Target, the archaeal hydrogenase maturation factor HypA: MHEYGVAMEVYKAVMDAASKNDAIRVISIYLELGELTHINSEQLSFCFEIIAKESLAEGADLNIMQIPPTIKCKCGYEGVLDSHNSSNCDDTKQYRALSDLALSIVCPECENSLPGLISGREINVRDIKIEVGENA

Starting antibody Fv, numbered sequentially along each chain: VH: EVQLQQSGPELVKPGASVKMSCKASGYFFGFTPMHWNKQSHGKSLEWIGYILPPKGKAGYNHKFKGKATLTVDKSSSTAYMDVRTLTSEDSAVYYCGRPAGFGGDYWGQGTTLTVSS VL: DVLMTQTPLSLPVSLGDQASISCRSSQTISYSPNKNMLEWYLQKPGQSPKLLIYKASNRYSGVPDRFSGSGSGTDFTLKISRVEAEDLGVYYCFQDYELPYTFGGGTKLEIK

Modelled complex:
């Protein structure tokens, strides 16, 4: 259910945008996916393909941009943290914690224990490419 | 199950107009475009245009702009095509449908139009 | 408008032969190497066209695996590995990359 549920939300966002623009087909979708979500991109794409069947979004390319976690510290440091991926696209309701790294973040420069997380949790449809009819 | 039932054959005189229908049953109607195609006897198909049922917005192949007009009646799940100022070149079989790439391959049985003096 | 040119116009075969039909577009009909907006249809006498292949290489549901499509950009091919009687009819390629959508002129597959 993890990747399936996310794929459903992406689908809804895409279809809302396509409808507002009188699209006759969705060609490509550009999704920003934070690494701290622990969502497997291949599983997400598979789930999206299933959900999009017989819709305006069928056959659309789901282009996923992985966004690493970044922090910003009061000391002026801004940088990337390591993360791990582990997810499968299936119908189980079991989840992994999405933000377990946040409880142990320490700034590598000043060792401040509470730097701000500025990226890594995104699930954003950044852009879609659609086909529209010609204006009459 | 999606079915597209088109209106029966038409025999009309040059200069007249004809309105043909395409009634959808099943889940097809409402959210996907209805497309129309023309096939003259013994020839290939020509794409005429599409209509989006929610708003009734239509788009046309430039070759058919001013010749064909697409409309919908959502309450009856029926799409219509008007062909005006008929000539013998308008004699053809006309198909409504959803060609490939839209989640299925659905075509009506065709409406035969014969324009004869 | 994108011109779709099919060859041959007529393709006489014996049952069990391989058949190959070519379709060329006057411009690219691909968003990417793996997203080719080309379809193949078969139309039997007195029937509506039936989808065989979509996006150049994907068999539609229920289409036998003796049908295969290939190509990209401007050059596309439909192959039938062993022609059966039910395969006879007129084959059309179709592009849905750029409005207006356009069909090829057709290739008639018929018995020698």
């Amino acid at each position: 259910m993890h990747e399936y549920g996310v794929a459903m939300e992406v689908y809804k966002a895409v279809m809302d945008a396509a409808s507002k623009n009188d699209a006759i087909r969705v060609i490509s979708i550009y999704l920003e996916l934070g690494e701290l979500t622990h969502i497997n991109s291949e599983q997400l794409s598979f789930c999206f393909e299933i959900i999009a069947k017989e819709s305006l979004a069928e056959g659309a390319d789901l282009n996923i941009m992985q966004i690493p976690p970044t922090i910003k510290c009061k000391c002026g440091y801004e940088g990337v943290l390591d993360s791990h991926n582990s997810s499968n696209c299936d119908d189980t309701k079991q989840y992994r914690a999405l933000s377990d790294l946040a409880l142990s973040i320490v700034c590598p420069e000043c060792e401040n224990s509470l730097p701000g997380l500025i990226s890594g949790r995104e699930i954003n449809v950044r852009d879609i490419k659609i086909e529209v009819g010609e204006n009459a | 199950e999606v079915q597209l039932q088109q209106s029966g054959p038409e025999l009309v005189k040059p200069g007249a107009s004809v309105k043909m229908s395409c009634k959808a049953s099943g889940y097809f109607f409402g959210f996907t475009p209805m497309h129309w195609n023309k096939q003259s006897h013994g020839k290939s198909l020509e794409w005429i245009g599409y209509i989006l049922p929610p708003k009734g917005k239509a788009g046309y192949n430039h070759k058919f702009k001013g010749k064909a007009t697409l409309t919908v009646d959502k309450s009856s799940s029926t799409a219509y095509m008007d062909v005006r100022t008929l000539t013998s070149e308008d004699s053809a079989v006309y198909y409504c449908g959803r060609p490939a790439g839209f989640g299925g391959d659905y075509w009506g049985q065709g409406t035969t139009l014969t324009v004869s003096s | 408008d994108v011109l779709m040119t099919q060859t041959p116009l007529s393709l006489p075969v014996s049952l069990g032969d391989q058949a190959s039909i070519s379709c060329r577009s006057s411009q690219t009909i691909s968003y990417s190497p793996n997203k080719n907006m080309l379809e193949w249809y078969l139309q039997k006498p007195g029937q509506s066209p039936k989808l065989l292949i979509y996006k150049a290489s994907n068999r539609y549901s229920g289409v036998p695996d003796r049908f295969s499509g290939s190509g990209s950009g401007t050059d596309f091919t439909l192959k039938i590995s062993r022609v059966e009687a039910e395969d006879l009819g007129v084959y059309y390629c179709f592009q849905d990359y750029e409005l207006p959508y356009t069909f090829g002129g057709g290739t008639k597959l018929e018995i020698k």

All structures and outcomes described here were computed, and none was measured.

## Candidate 1

The first candidate paired VH G59M in CDR-H2 with VL D96N in CDR-L3. The starting design, which served as the incumbent, had no reliable pose, so neither old residue had a known partner. Relative to it, predicted affinity was lowered. Adding bulk and removing a charge left the pose unresolved, with no contacts to explain the loss.

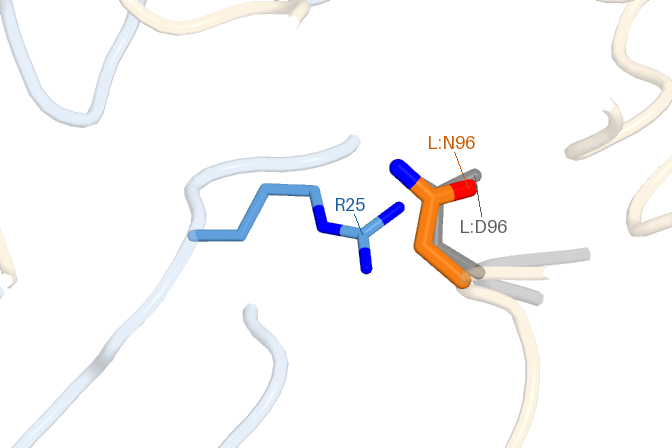
VL D96N near target R25, with the old side chain gray, the new one orange and target residues blue. These views use one predicted model apiece and draw its polar contacts as dashes; some don't hold up in repeat predictions, and the text doesn't count them.

## Candidate 2

VL K35I in CDR-L1 and VL Y101F in CDR-L3 also replaced residues without assignable contacts. The affinity prediction went down, and the candidate was set aside. Both swaps removed polar groups, but the placement remained too uncertain to say whether that mattered.

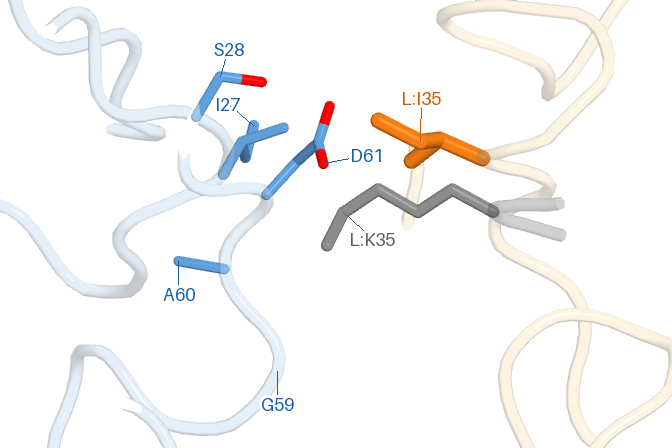
VL K35I with target I27, S28, G59, A60 and D61.

## Candidate 3

VH P33R and K57T were combined with VL D96Y and Y97K, all at loop positions whose partners were still unknown. The modelled effect on binding, judged against the incumbent, was a reduction. Charge had shifted across several loops without yielding a dependable pose, and no single swap could be blamed.

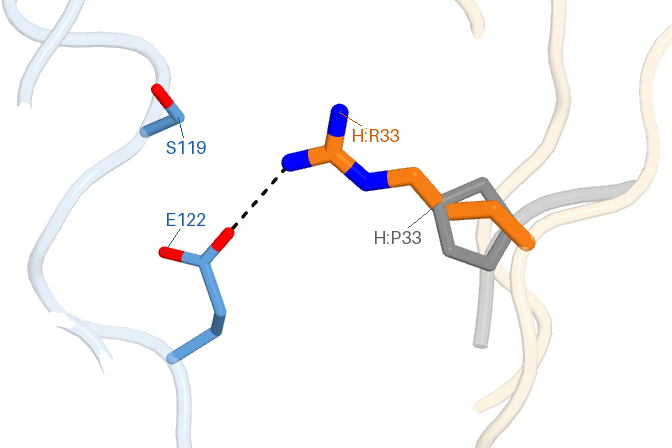
VH P33R with target S119 and E122, the old binder laid onto the new pose.

## Candidate 4

VH T32D, Y50Q and K55F came with VL L99I, again without established contacts for the old residues. With these swaps, recognition of the target was expected to deteriorate. No trustworthy complex emerged to show why, and the starting design stayed in place.

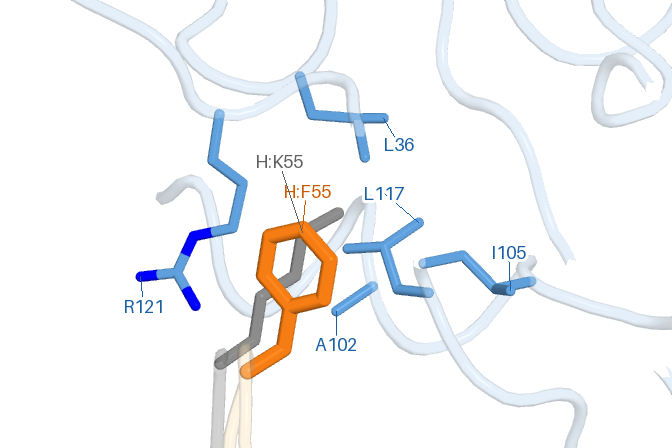
VH K55F with target L36, A102, I105, L117 and R121, the old binder laid onto the new pose.

## Candidate 5

VH F31L and T32S trimmed adjacent CDR-H1 side chains, neither of which had a defined partner. Predicted affinity was raised, and this candidate became the incumbent.

A credible pose now appeared. VH L31 and S32 both rested against target S55, and VH L31 formed a main-chain hydrogen bond with the backbone of target L56. Such bonds require close approach, which the smaller side chains may have allowed, although their separate contributions were unknown.

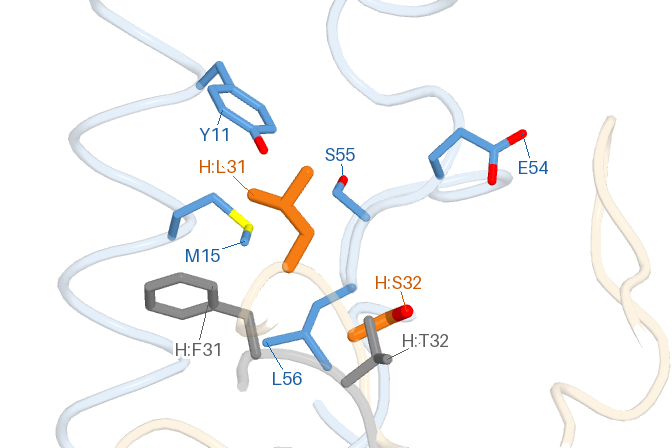
VH F31L and T32S with target Y11, M15, E54, S55 and L56.

## Candidate 6

VH F102P and G103Y altered CDR-H3, where F102 had only grazed target E58 and the G103 backbone had hydrogen-bonded to it. The affinity prediction stayed about level, so the incumbent was retained.

VH P102 lay against target E58 and G59. VH Y103 kept the backbone bond, packed against target E49, K53 and E58, and hydrogen-bonded to E49. The richer contacts did not explain the flat result; the cost of burying charged groups may have offset them.

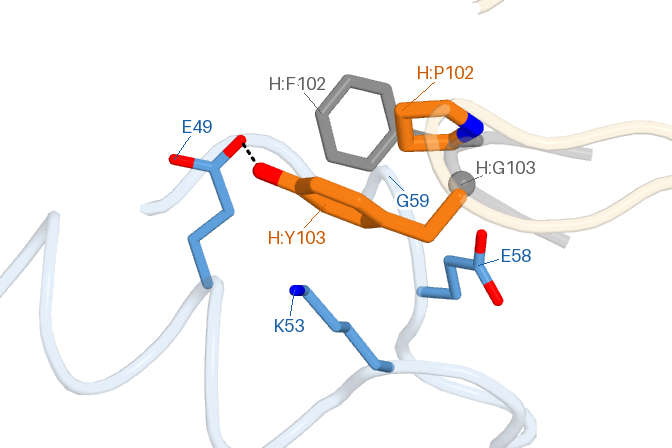
VH F102P and G103Y with target E49, K53, E58 and G59.

## Candidate 7

VH K57T replaced a CDR-H2 lysine that lay against target D22 in a salt bridge, while VH G101Y replaced a CDR-H3 glycine that brushed target E58. The computed effect on binding was a reduction.

The pose became uncertain. Threonine has neither the reach nor the charge to keep that bridge, and K57T had also featured in the lower-ranked candidate 3. Crowding by the new tyrosine was another possible cause.

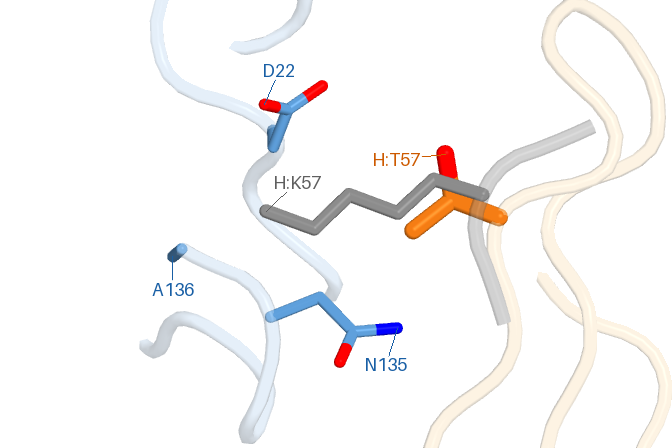
VH K57T with target D22, N135 and A136.

## Candidate 8

VH K55R was paired with VL Y101E. The lysine had formed a salt bridge with target D22 and a hydrogen bond to the backbone of target S19. The tyrosine had hydrogen-bonded to target R25 and E131 while lying against the latter. Recognition was predicted to deteriorate sharply.

No reliable pose survived. A glutamate beside target E131 would plausibly have been repelled, besides giving up the ring's packing. Arginine preserved the charge at VH 55, but its broader tip may have fitted poorly.

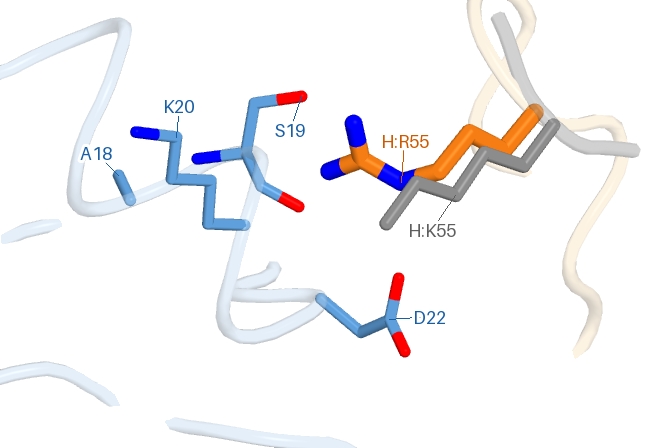
VH K55R with target A18, S19, K20 and D22, the variant laid onto the earlier design's pose.

## Candidate 9

VH F102P and G103Y returned, joined by VH Y27N and VL K35Q. The old VH residues had made light contact with target E54 (Y27) and E58 (F102), and a backbone bond to E58 (G103). VL K35 had packed against target I27 and D61, with a salt bridge to D61 and a hydrogen bond to the G59 backbone. Predicted affinity was raised, and all four swaps were carried forward.

VH P102 sat against target E58, VH Y103 repeated its contacts from candidate 6, and VH N27 had no lasting partner. VL Q35 hydrogen-bonded to target D61 and the I27 backbone. An amide can both donate and accept hydrogen bonds, which may have suited this exposed strand edge. Since the CDR-H3 pair alone had been neutral, the gain probably needed at least one of the added swaps.

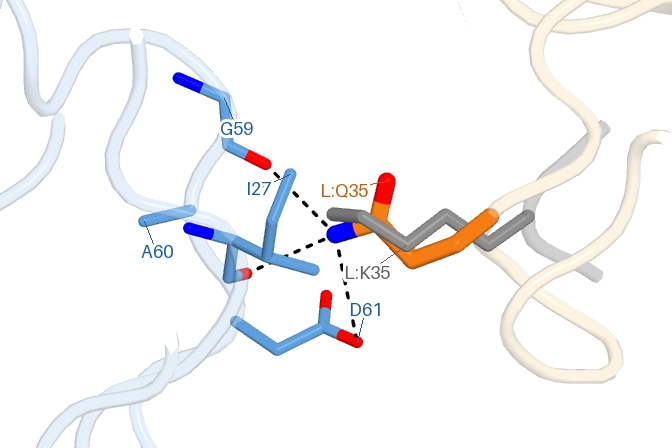
VL K35Q with target I27, G59, A60 and D61.

## Candidate 10

VH P54S changed a CDR-H2 residue with no persistent target contact, and VH G104S changed a CDR-H3 residue that skimmed target E58. The affinity prediction went up by a large margin, making this the incumbent.

VH S104 hydrogen-bonded to target E58 through both backbone and side chain, while VH S54 remained without a steady partner. Packing was gained between VH P102 and target G59 and between VL Q35 and target I27, although VH R98 lost a salt bridge to target E58. A small hydroxyl well placed beside the carboxylate was a plausible explanation, but removing the proline could also have helped by relaxing CDR-H2.

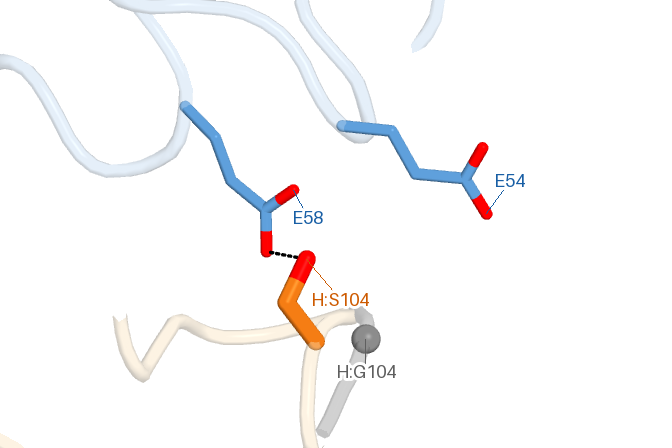
VH G104S with target E54 and E58.

## Candidate 11

VH N27Y restored tyrosine at a position lacking steady contact. VL D96E lengthened an aspartate that lay against target R25 in a salt bridge. The modelled effect on binding was a reduction.

VL E96 kept those interactions, and VH Y27 just reached target E54. VH R98 gained packing and a backbone hydrogen bond at target E54, but VH F28, L31 and Y106 lost their packing against it. This rearrangement may have been the cost, though the longer acid could not be excluded.

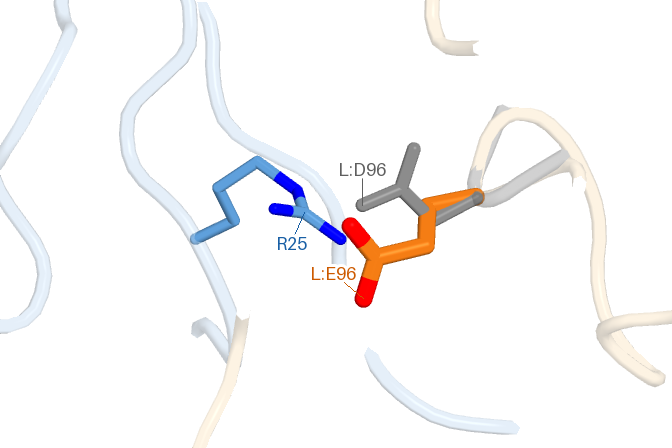
VL D96E with target R25.

## Candidate 12

VH K55L replaced the lysine linking target D22 and the S19 backbone, and VH S104T added a methyl group to the serine bonded to target E58. With both swaps, recognition was expected to deteriorate greatly.

The complex could no longer be placed with confidence. Leucine could supply neither of the lysine's polar interactions, and branched threonine may have crowded CDR-H3. Phenylalanine, arginine and leucine at VH 55 had now all appeared in lower-ranked candidates, though never alone.

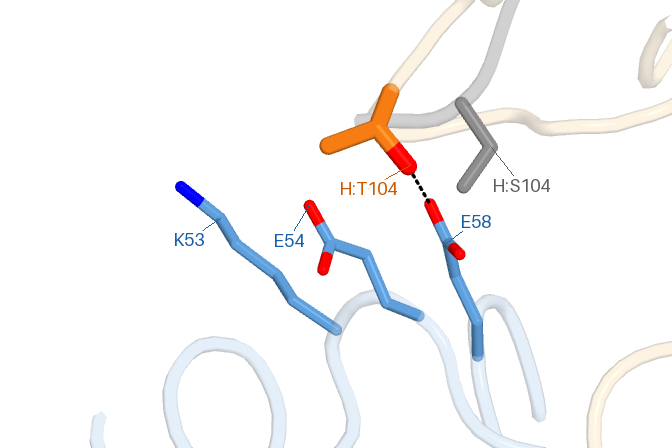
VH S104T with target K53, E54 and E58.

## Candidate 13

VH P33E and VL Y31T changed two packing residues. The proline had nestled against target I24 and L56, and the tyrosine against target I27 and K129. Relative to the incumbent, predicted affinity was lowered substantially.

The pose was no longer dependable. A charge probably suited the hydrophobic patch poorly, consistent with the arginine at VH 33 in candidate 3. Threonine also offered much less surface than the tyrosine ring, so either swap could have been responsible.

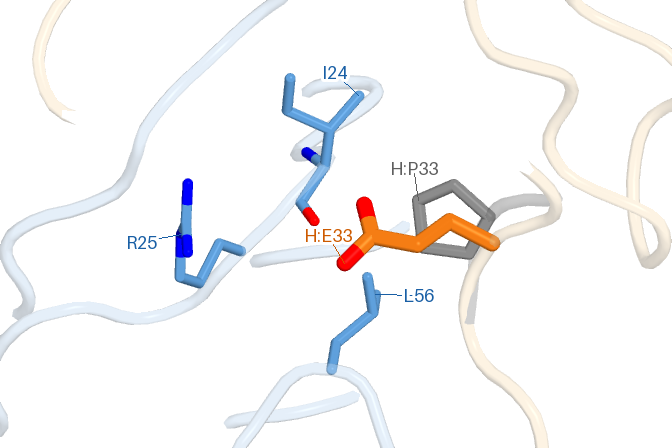
VH P33E with target I24, R25 and L56, the variant laid onto the earlier design's pose.

## Candidate 14

VH S104D replaced the serine hydrogen-bonded to target E58, and VL Y97L replaced a tyrosine in slight contact with target E131. The affinity prediction went down steeply.

Again the placement was uncertain. Aspartate would have turned a side-chain hydrogen-bond donor into a like charge beside target E58. That seemed the likelier cause, although the VL swap was not tested separately.

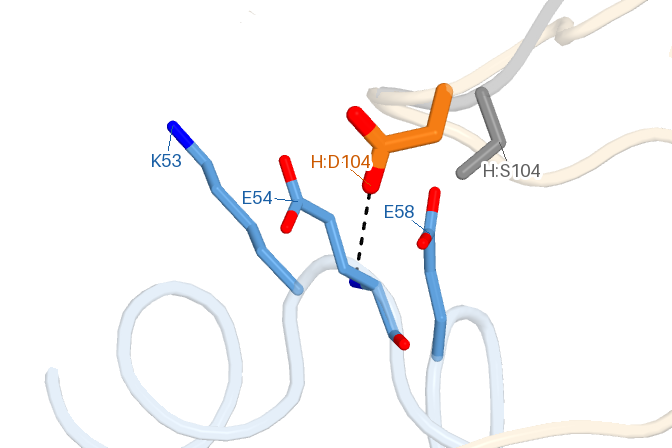
VH S104D with target K53, E54 and E58.

## What the predictions favored

Candidate 10 was the best overall, with a confident interface and far better predicted binding than the start. It carried VH Y27N, F31L, T32S, P54S, F102P, G103Y and G104S, together with VL K35Q.

Its sequence: VH: EVQLQQSGPELVKPGASVKMSCKASGNFFGLSPMHWNKQSHGKSLEWIGYILPSKGKAGYNHKFKGKATLTVDKSSSTAYMDVRTLTSEDSAVYYCGRPAGPYSDYWGQGTTLTVSS VL: DVLMTQTPLSLPVSLGDQASISCRSSQTISYSPNQNMLEWYLQKPGQSPKLLIYKASNRYSGVPDRFSGSGSGTDFTLKISRVEAEDLGVYYCFQDYELPYTFGGGTKLEIK

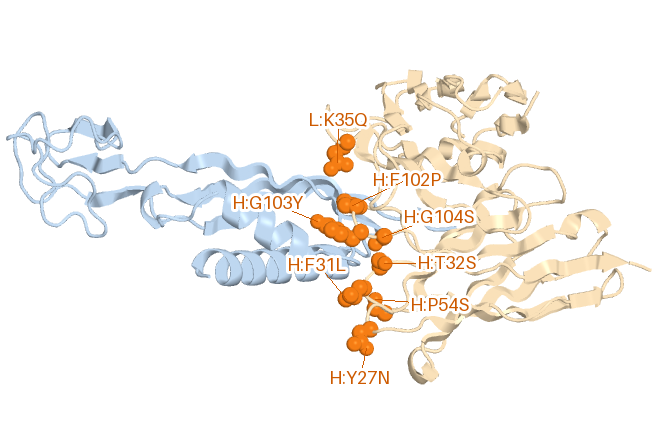
The whole final complex, with the target pale blue, the binder pale orange and side chains that differ from the start as orange spheres.

Because swaps always came in groups, preferences at single positions remained inferences. Along the target loop from K53 to G59, the predictions favored compact residues: leucine and serine at VH 31 and 32, and serine at VH 104 to bond with target E58. VH P102 and Y103 extended the contact, and VH F28 and Y106 flanked target E54. Target I24 and L56 called for uncharged packing, supplied by VH P33, with VH Y50, VH L52 and VL L99 also covering I24.

Around the target's charges, the favored arrangement placed lysines at VH 55 and 57 against D22, aspartate at VL 96 against R25, and glutamine at VL 35 between D61 and the I27 backbone. Tyrosines at VL 31 and 101 met target K129 and E131, respectively.

The predictions argued against charge at VH 33, acids facing target E58 or E131, replacement of the lysines at target D22, and side chains larger than serine at VH 104.